# Side-chain recognition between a minibinder and YigI

The target is the bacterial medium/long-chain acyl-CoA thioesterase YigI.

Target sequence: MVKFQPTDLHFEARVRSSFEKQGVMATIGAHLIKVVPGEVEIEFPYSLSLSQQNGYIHAGVMTTVVDSACGYAAYTLMPVEAEVLTIEYKVNFMSPAVGEIFKGSGKVVKAGRNITVCAGDVIAVANGKEKVVATMLATMIAVRT

Starting binder sequence: GFNLSDEEKETLKEIFLALYVDEQDAAEDGDFEFMAMIQETIEDILERFGLTEEDLDITEEDLEEFRRQQ

Here is the predicted structure of the unmutated complex.
């Protein structure tokens, strides 16, 4: 049963086109692995160039990816003329970011006309096992120009 | 403190109009969880800027006009 309905039937193409324009995603080595109404997942590999001083993935990198996943999750439900902006988020880092692959998952919790609240997770994958290492709660705004 | 230009005040006003409209809609729909999430965001932003709702100068007419433009 579909939980959310997109406003624009071309939501996936819009998300993918926007993602391709983000230079930071190419730098991270990130790619979209799921784009459905109200849910987006972004995956990136471990790289030493993305690490903080102890070899874990930098908090800023995780935040960049999961913020984008949340924003795009909201964007899938927005009309074609809208742009999505994050107005507020909170990130909780619960475990060291250890793994070979990382996923940023963003899911719409509540969607209004202008405001969308999203929940996000950063998931580390090590030896085929998944662990949530960070969580986000984000508030998005649809801006129409 | 924060010293806001007239343009920055107008941008902030538009963000709050969106928050208030969707708060009202959530209340009318009986979605009190969503309403509370929006209220918390409003309070967080006001506190950070050291502002009150009176400082925003948002009227019922402003809300009606914002809805009409949506």
């Amino acid at each position: 049963m579909v939980k959310f309905q997109p406003t624009d039937l071309h939501f996936e193409a819009r998300v993918r086109s926007s993602f391709e324009k983000q230079g930071v995603m190419a730098t991270i080595g990130a790619h979209l692995i799921k784009v459905v109404p109200g849910e987006v997942e972004i995956e990136f590999p471990y790289s030493l160039s993305l690490s903080q001083q102890n070899g874990y993935i930098h908090a800023g990198v995780m935040t960049t990816v999961v913020d984008s996943a949340c924003g795009y999750a909201a964007y899938t439900l927005m009309p074609v003329e809208a742009e999505v902006l994050t107005i507020e988020y909170k990130v909780n880092f619960m475990s060291p970011a250890v793994g070979e692959i990382f996923k940023g998952s963003g899911k719409v919790v509540k969607a209004g006309r202008n405001i969308t609240v999203c929940a996000g997770d950063v998931i580390a994958v090590a030896n085929g096992k998944e662990k949530v290492v960070a969580t986000m709660l984000a508030t998005m705004i649809a801006v129409r120009t | 403190g924060f010293n806001l230009s007239d343009e920055e005040k107008e941008t902030l006003k538009e963000i709050f109009l969106a928050l208030y409209v969707d708060e009202q809609d959530a209340a009318e729909d009986g979605d009190f969880e969503f309403m509370a999430m929006i209220q918390e965001t409003i309070e967080d932003i006001l506190e950070r800027f050291g502002l009150t709702e009176e400082d925003l100068d948002i009227t019922e007419e402003d809300l009606e006009e914002f809805r009409r433009q949506q």

All structures and binding outcomes here are computed predictions, and none has been measured.

## 1. F34M, M37I, R67F

With F34M, M37I and R67F, the binder is predicted to bind less readily. In its second helix, F34 lies against target K110, A111, G112, I115 and V117, whereas methionine reaches only K110 and I115. Binder I37 still meets target V117, and F67, in the third helix, removes a positive charge near target R113. Losing the broad ring at position 34 plausibly outweighs that relief. The starting sequence remains the working design.

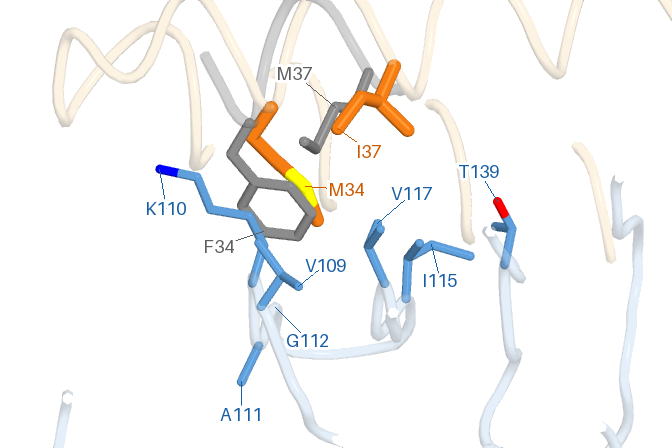
F34M and M37I near target K110, A111, G112, I115 and V117, with old side chains gray, new ones orange and target residues blue. Dashes in these pictures mark polar contacts in a single prediction; the discussion ignores those that don't recur across predictions.

## 2. D22I, M37V, T41K

D22I, M37V and T41K leave a far weaker predicted binder. In the first helix, D22 hydrogen-bonds to the backbone of target R113, N114 and I115, which an isoleucine side chain cannot do. The other edits shorten the side chain facing target V117 and replace the threonine bonded to target E88. The variant has no reliable bound position, so its new contacts are unknown, and it is dropped.

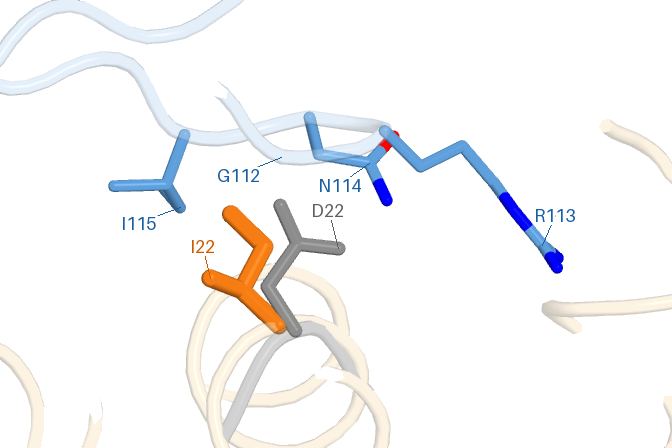
D22I, overlaid on the working design's pose, beside target G112 through I115.

## 3. L19F, F34D, Q70W

Together, L19F, F34D and Q70W greatly destabilize the modelled complex. Binder L19 originally touches target I115, and the terminal Q70 rests on target R113; their replacements cannot be placed with confidence. Aspartate at position 34 would bring a charge onto a largely nonpolar patch, a likely cost. None of the edits is kept.

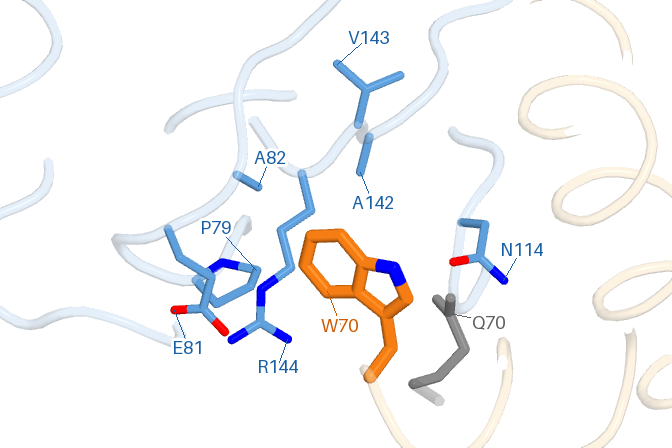
Q70W near target N114, V143 and R144.

## 4. A18V, V21A, F34W

Introducing A18V, V21A and F34W sharply lowers predicted affinity. In the first helix, A18 sits against target N114 and I141, while V21 only grazes N114. No dependable complex emerges. Larger side chains at positions 18 and 34 may crowd surfaces that already fit, and the working design stands.

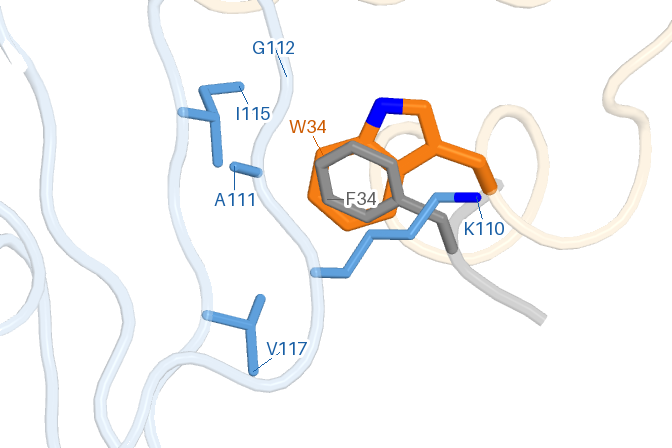
F34W beside target K110, A111, G112, I115 and V117.

## 5. A18I, D22Q, D44Y

In predicted binding, the A18I, D22Q, D44Y variant is severely impaired. Tyrosine removes a negative charge close to target E88, but isoleucine adds bulk facing target I141, and glutamine offers the target backbone a longer, neutral partner than D22. The latter changes are plausible causes, although the new geometry is uncertain. The variant is set aside.

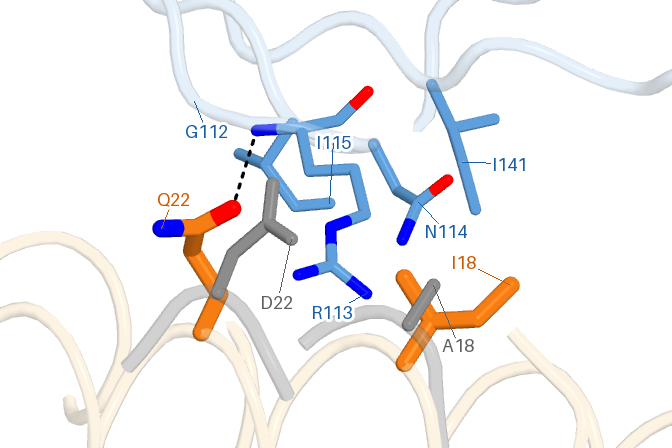
D22Q and A18I near target R113, N114, I115 and I141.

## 6. D22S, M37Q, Q70G

The binder carrying D22S, M37Q and Q70G is predicted to fall far behind the working design. Serine can hydrogen-bond, but lacks the charge and reach that D22 brings to the target loop. Glutamine makes the partner of target V117 polar, and glycine removes the side chain resting on target R113. The variant finds no convincing placement and is discarded.

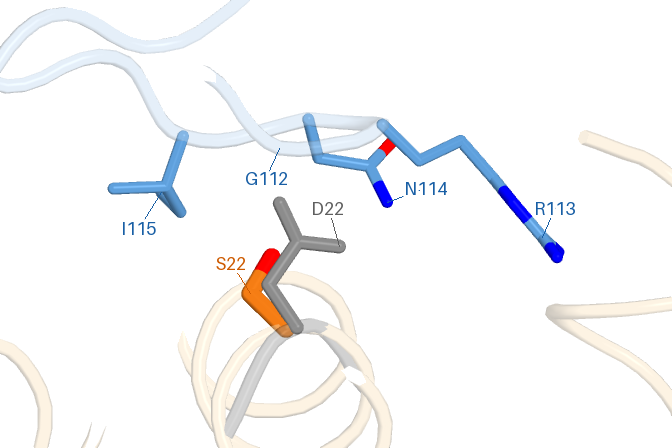
D22S, superimposed on the working design's pose, with target G112 through I115.

## 7. V21A, F34N, T41A

Given V21A, F34N and T41A, the binder is expected to bind much less readily. Asparagine cannot supply the broad nonpolar face of F34, and alanine at position 41 forfeits the hydrogen bond to target E88. These losses seem more serious than trimming the peripheral V21, but there is no trustworthy structure to confirm it. The working design is unchanged.

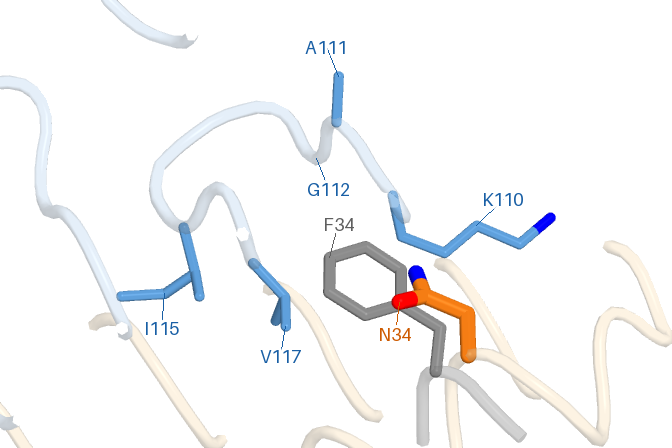
F34N near target K110, A111, G112, I115 and V117.

## 8. D22E, D31Y, F34S

D22E, D31Y and F34S make for a much weaker binder in the prediction. Tyrosine cannot keep the salt bridge from the binder's loop residue D31 to target K110, and serine removes the ring that also meets this lysine. Glutamate preserves the charge at position 22 but may overshoot the target backbone. The binding mode is unresolved, and the edits are dropped.

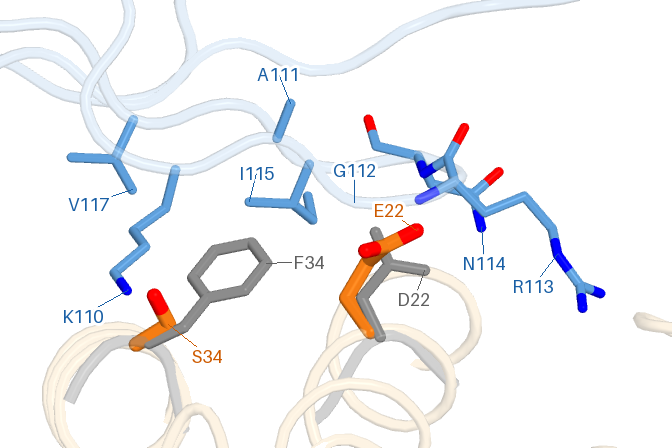
D22E and F34S, laid onto the working design's pose, beside target K110 through I115.

## 9. L19T, D22W, D31Y

The computed outcome of L19T, D22W and D31Y is a strongly destabilized complex. The binder gives up the carboxylates that engage the target backbone and K110, and threonine offers target I115 less nonpolar surface than leucine. No credible arrangement is found, suggesting that aromatic bulk cannot replace these polar interactions. The working design stays.

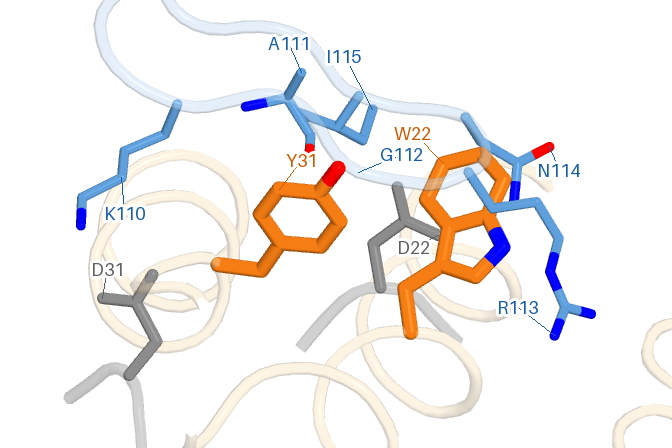
D22W and D31Y, overlaid on the working design's pose, near target K110, R113, N114 and I115.

## 10. A18L, D31T, D44K

Introducing A18L, D31T and D44K greatly reduces predicted affinity. Lysine at position 44 could in principle complement target E88. However, threonine surrenders the salt bridge to target K110, and leucine may be too large for the space beside target N114 and I141. Without a reliable complex, any benefit of the lysine cannot be judged. Nothing is carried forward.

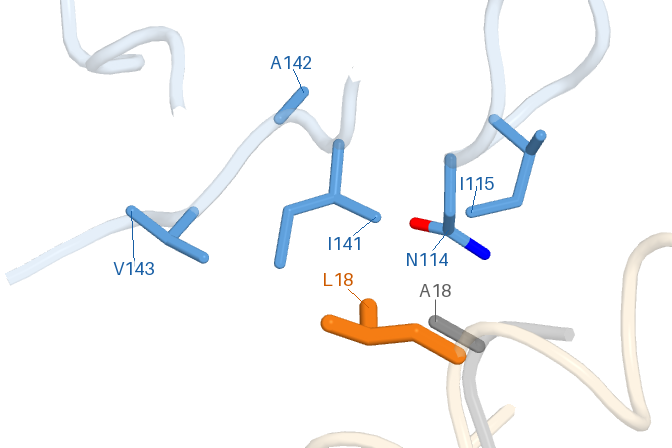
A18L beside target N114, I115 and I141.

## 11. V21S, T41I, D44R

In predicted binding, the V21S, T41I, D44R variant is improved. In the second helix, D44 holds a negative charge near target E88, whereas R44 forms a salt bridge with it. Binder I41 exchanges threonine's hydrogen bond for packing against target E88 and T139. S21, like the valine before it, only brushes target N114.

Elsewhere, binder M37 gains contact with target K110, while binder I15, D31 and F34 lose their packing against target I141, K110 and I115, respectively. Turning repulsion into attraction, with added packing alongside, is a reasonable explanation, though no edit is tested alone. All three enter the working design.

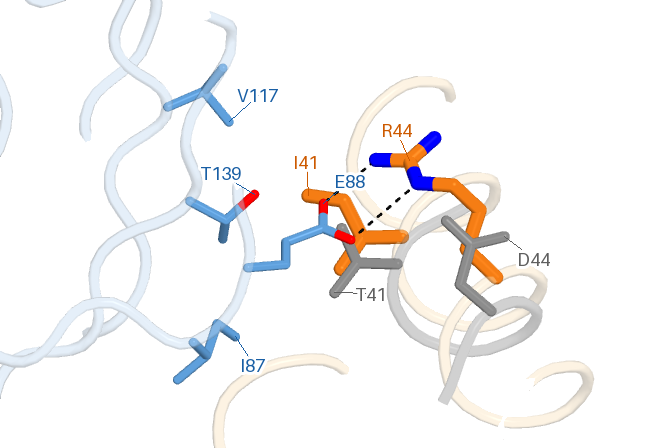
T41I and D44R with target I87, E88, V117 and T139.

## 12. S21D, I41V, F66L

The binder carrying S21D, I41V and F66L is predicted to underperform the new working design by a wide margin. D21 gains a salt bridge to target R113 and a hydrogen bond to target N114. Binder D25 and Q70 also form polar contacts with that arginine, although binder R67 brings a like charge close.

V41 still meets target E88 and T139 with a smaller side chain, while L66 scarcely reaches target N114, on which F66 rested. Reduced packing and repulsion may outweigh the added polar contacts, which must compete with water. The edits are not kept.

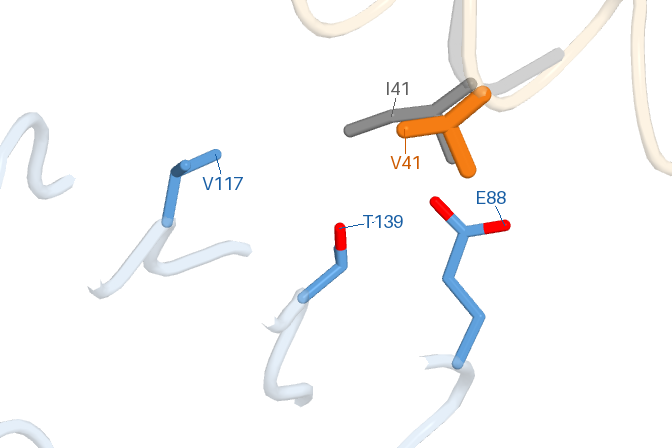
I41V near target E88, V117 and T139.

## 13. L19F, E23Q, M37I

With L19F, E23Q and M37I, the binder is modelled as binding far less readily. F19 retains target I115 and adds target I87, and position 23 makes no lasting contact before or after. I37 only skims target K110 and V117, both of which methionine covers. A shorter, branched side chain may span this patch poorly, but the contacts do not fully explain so large a loss. The working design stands.

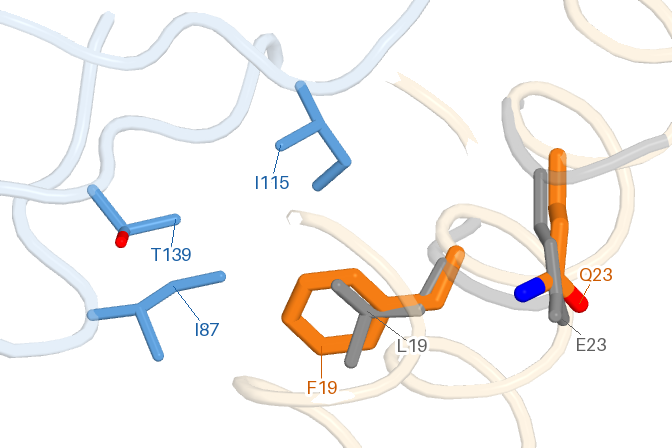
L19F and E23Q with target I87, I115 and T139.

## 14. S21A, D31E, F34A

S21A, D31E and F34A leave a much weaker predicted binder. Position 21 remains marginal, and E31 preserves the salt bridge to target K110. A34 touches that lysine but loses target A111 and G112. Binder E33 and M37 also lose their hold on K110, including the E33 salt bridge. The phenyl ring may therefore both cover the target and help position its neighbours. The variant is dropped.

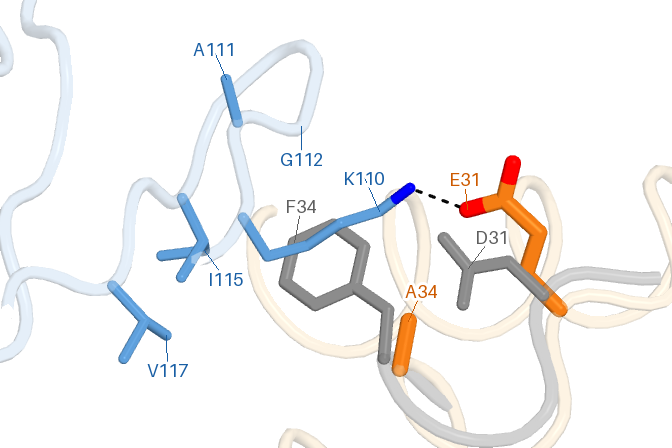
F34A and D31E beside target K110, A111 and G112.

## 15. E8Q, E14Y, Y20V

Together, E8Q, E14Y and Y20V stabilize the modelled complex. All lie in the first helix, at positions with no persistent target contact. Q8 and V20 still have none, but Y14 now rests against target I141, a nonpolar surface suited to an aromatic ring.

Binder A18 gains contact with target I115. Binder D22 and Q70 stop packing against target R113, and Q70 trades a hydrogen bond to target N114 for a backbone hydrogen bond with R113. The tyrosine is the most visible explanation, but indirect effects of the other edits remain possible. All three join the working design.

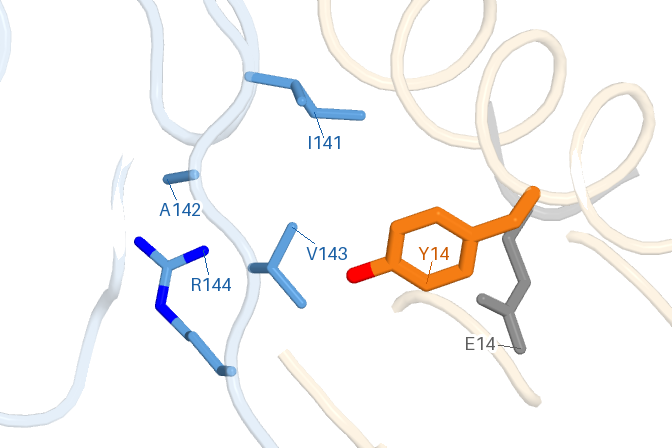
E14Y near target I141 through R144.

## 16. A18L, L19F, S21P

Introducing A18L, L19F and S21P sharply lowers predicted affinity. L18 gains a backbone hydrogen bond with target N114 but loses target I115, and F19 again reaches target I87. Binder D22 and D25 gain contacts with target R113.

Against this, binder Y14 leaves target I141, while target N114 loses a hydrogen bond with binder D22 and its packing with binder F66. Leucine may push these neighbours away, and proline may distort the first helix. The working design is retained.

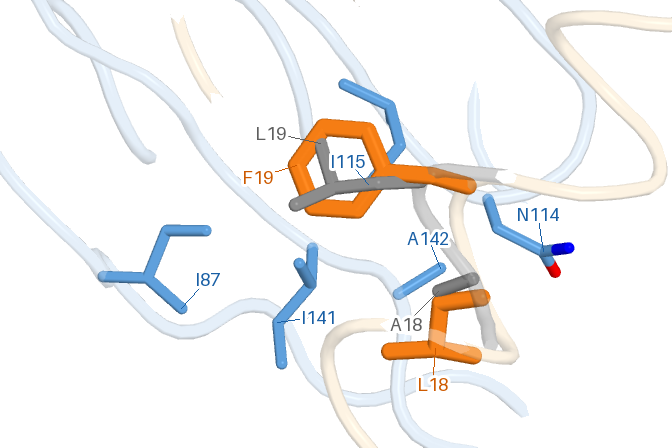
A18L and L19F with target I87, N114, I115 and I141.

## The resulting design

The best design is variant 15, which carries E8Q, E14Y, Y20V, V21S, T41I and D44R. Its interface is modelled with confidence, and it is predicted to bind far better than the start.

Final binder sequence: GFNLSDEQKETLKYIFLALVSDEQDAAEDGDFEFMAMIQEIIERILERFGLTEEDLDITEEDLEEFRRQQ

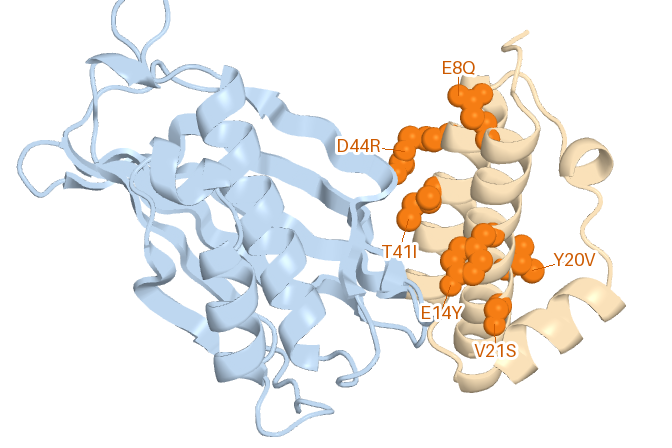
The whole final complex, with the target pale blue, the binder pale orange and side chains that differ from the start as orange spheres.

## What YigI wants from a binder

Because every variant combines edits, preferences at single positions are inferences. The predictions favor aspartate at binder position 22, where a short carboxylate engages the backbone of target R113, N114 and I115. They also favor phenylalanine at 34, lying across target K110, A111 and G112. Every variant replacing either residue fares worse. Acidic residues at 31 and 33 pair with target K110, and a flexible methionine at 37 spans that lysine and target V117.

The predicted gains come around this core, with isoleucine at 41 against target T139, arginine at 44 opposite target E88, and tyrosine at 14 on target I141. The favored design also keeps a small alanine at 18, leucine at 19 on target I115, and phenylalanine at 66 on target N114.

The predictions argue against added bulk at 18 or 19, proline within the first helix, a negative charge facing target E88, and giving up close packing for extra salt bridges to target R113.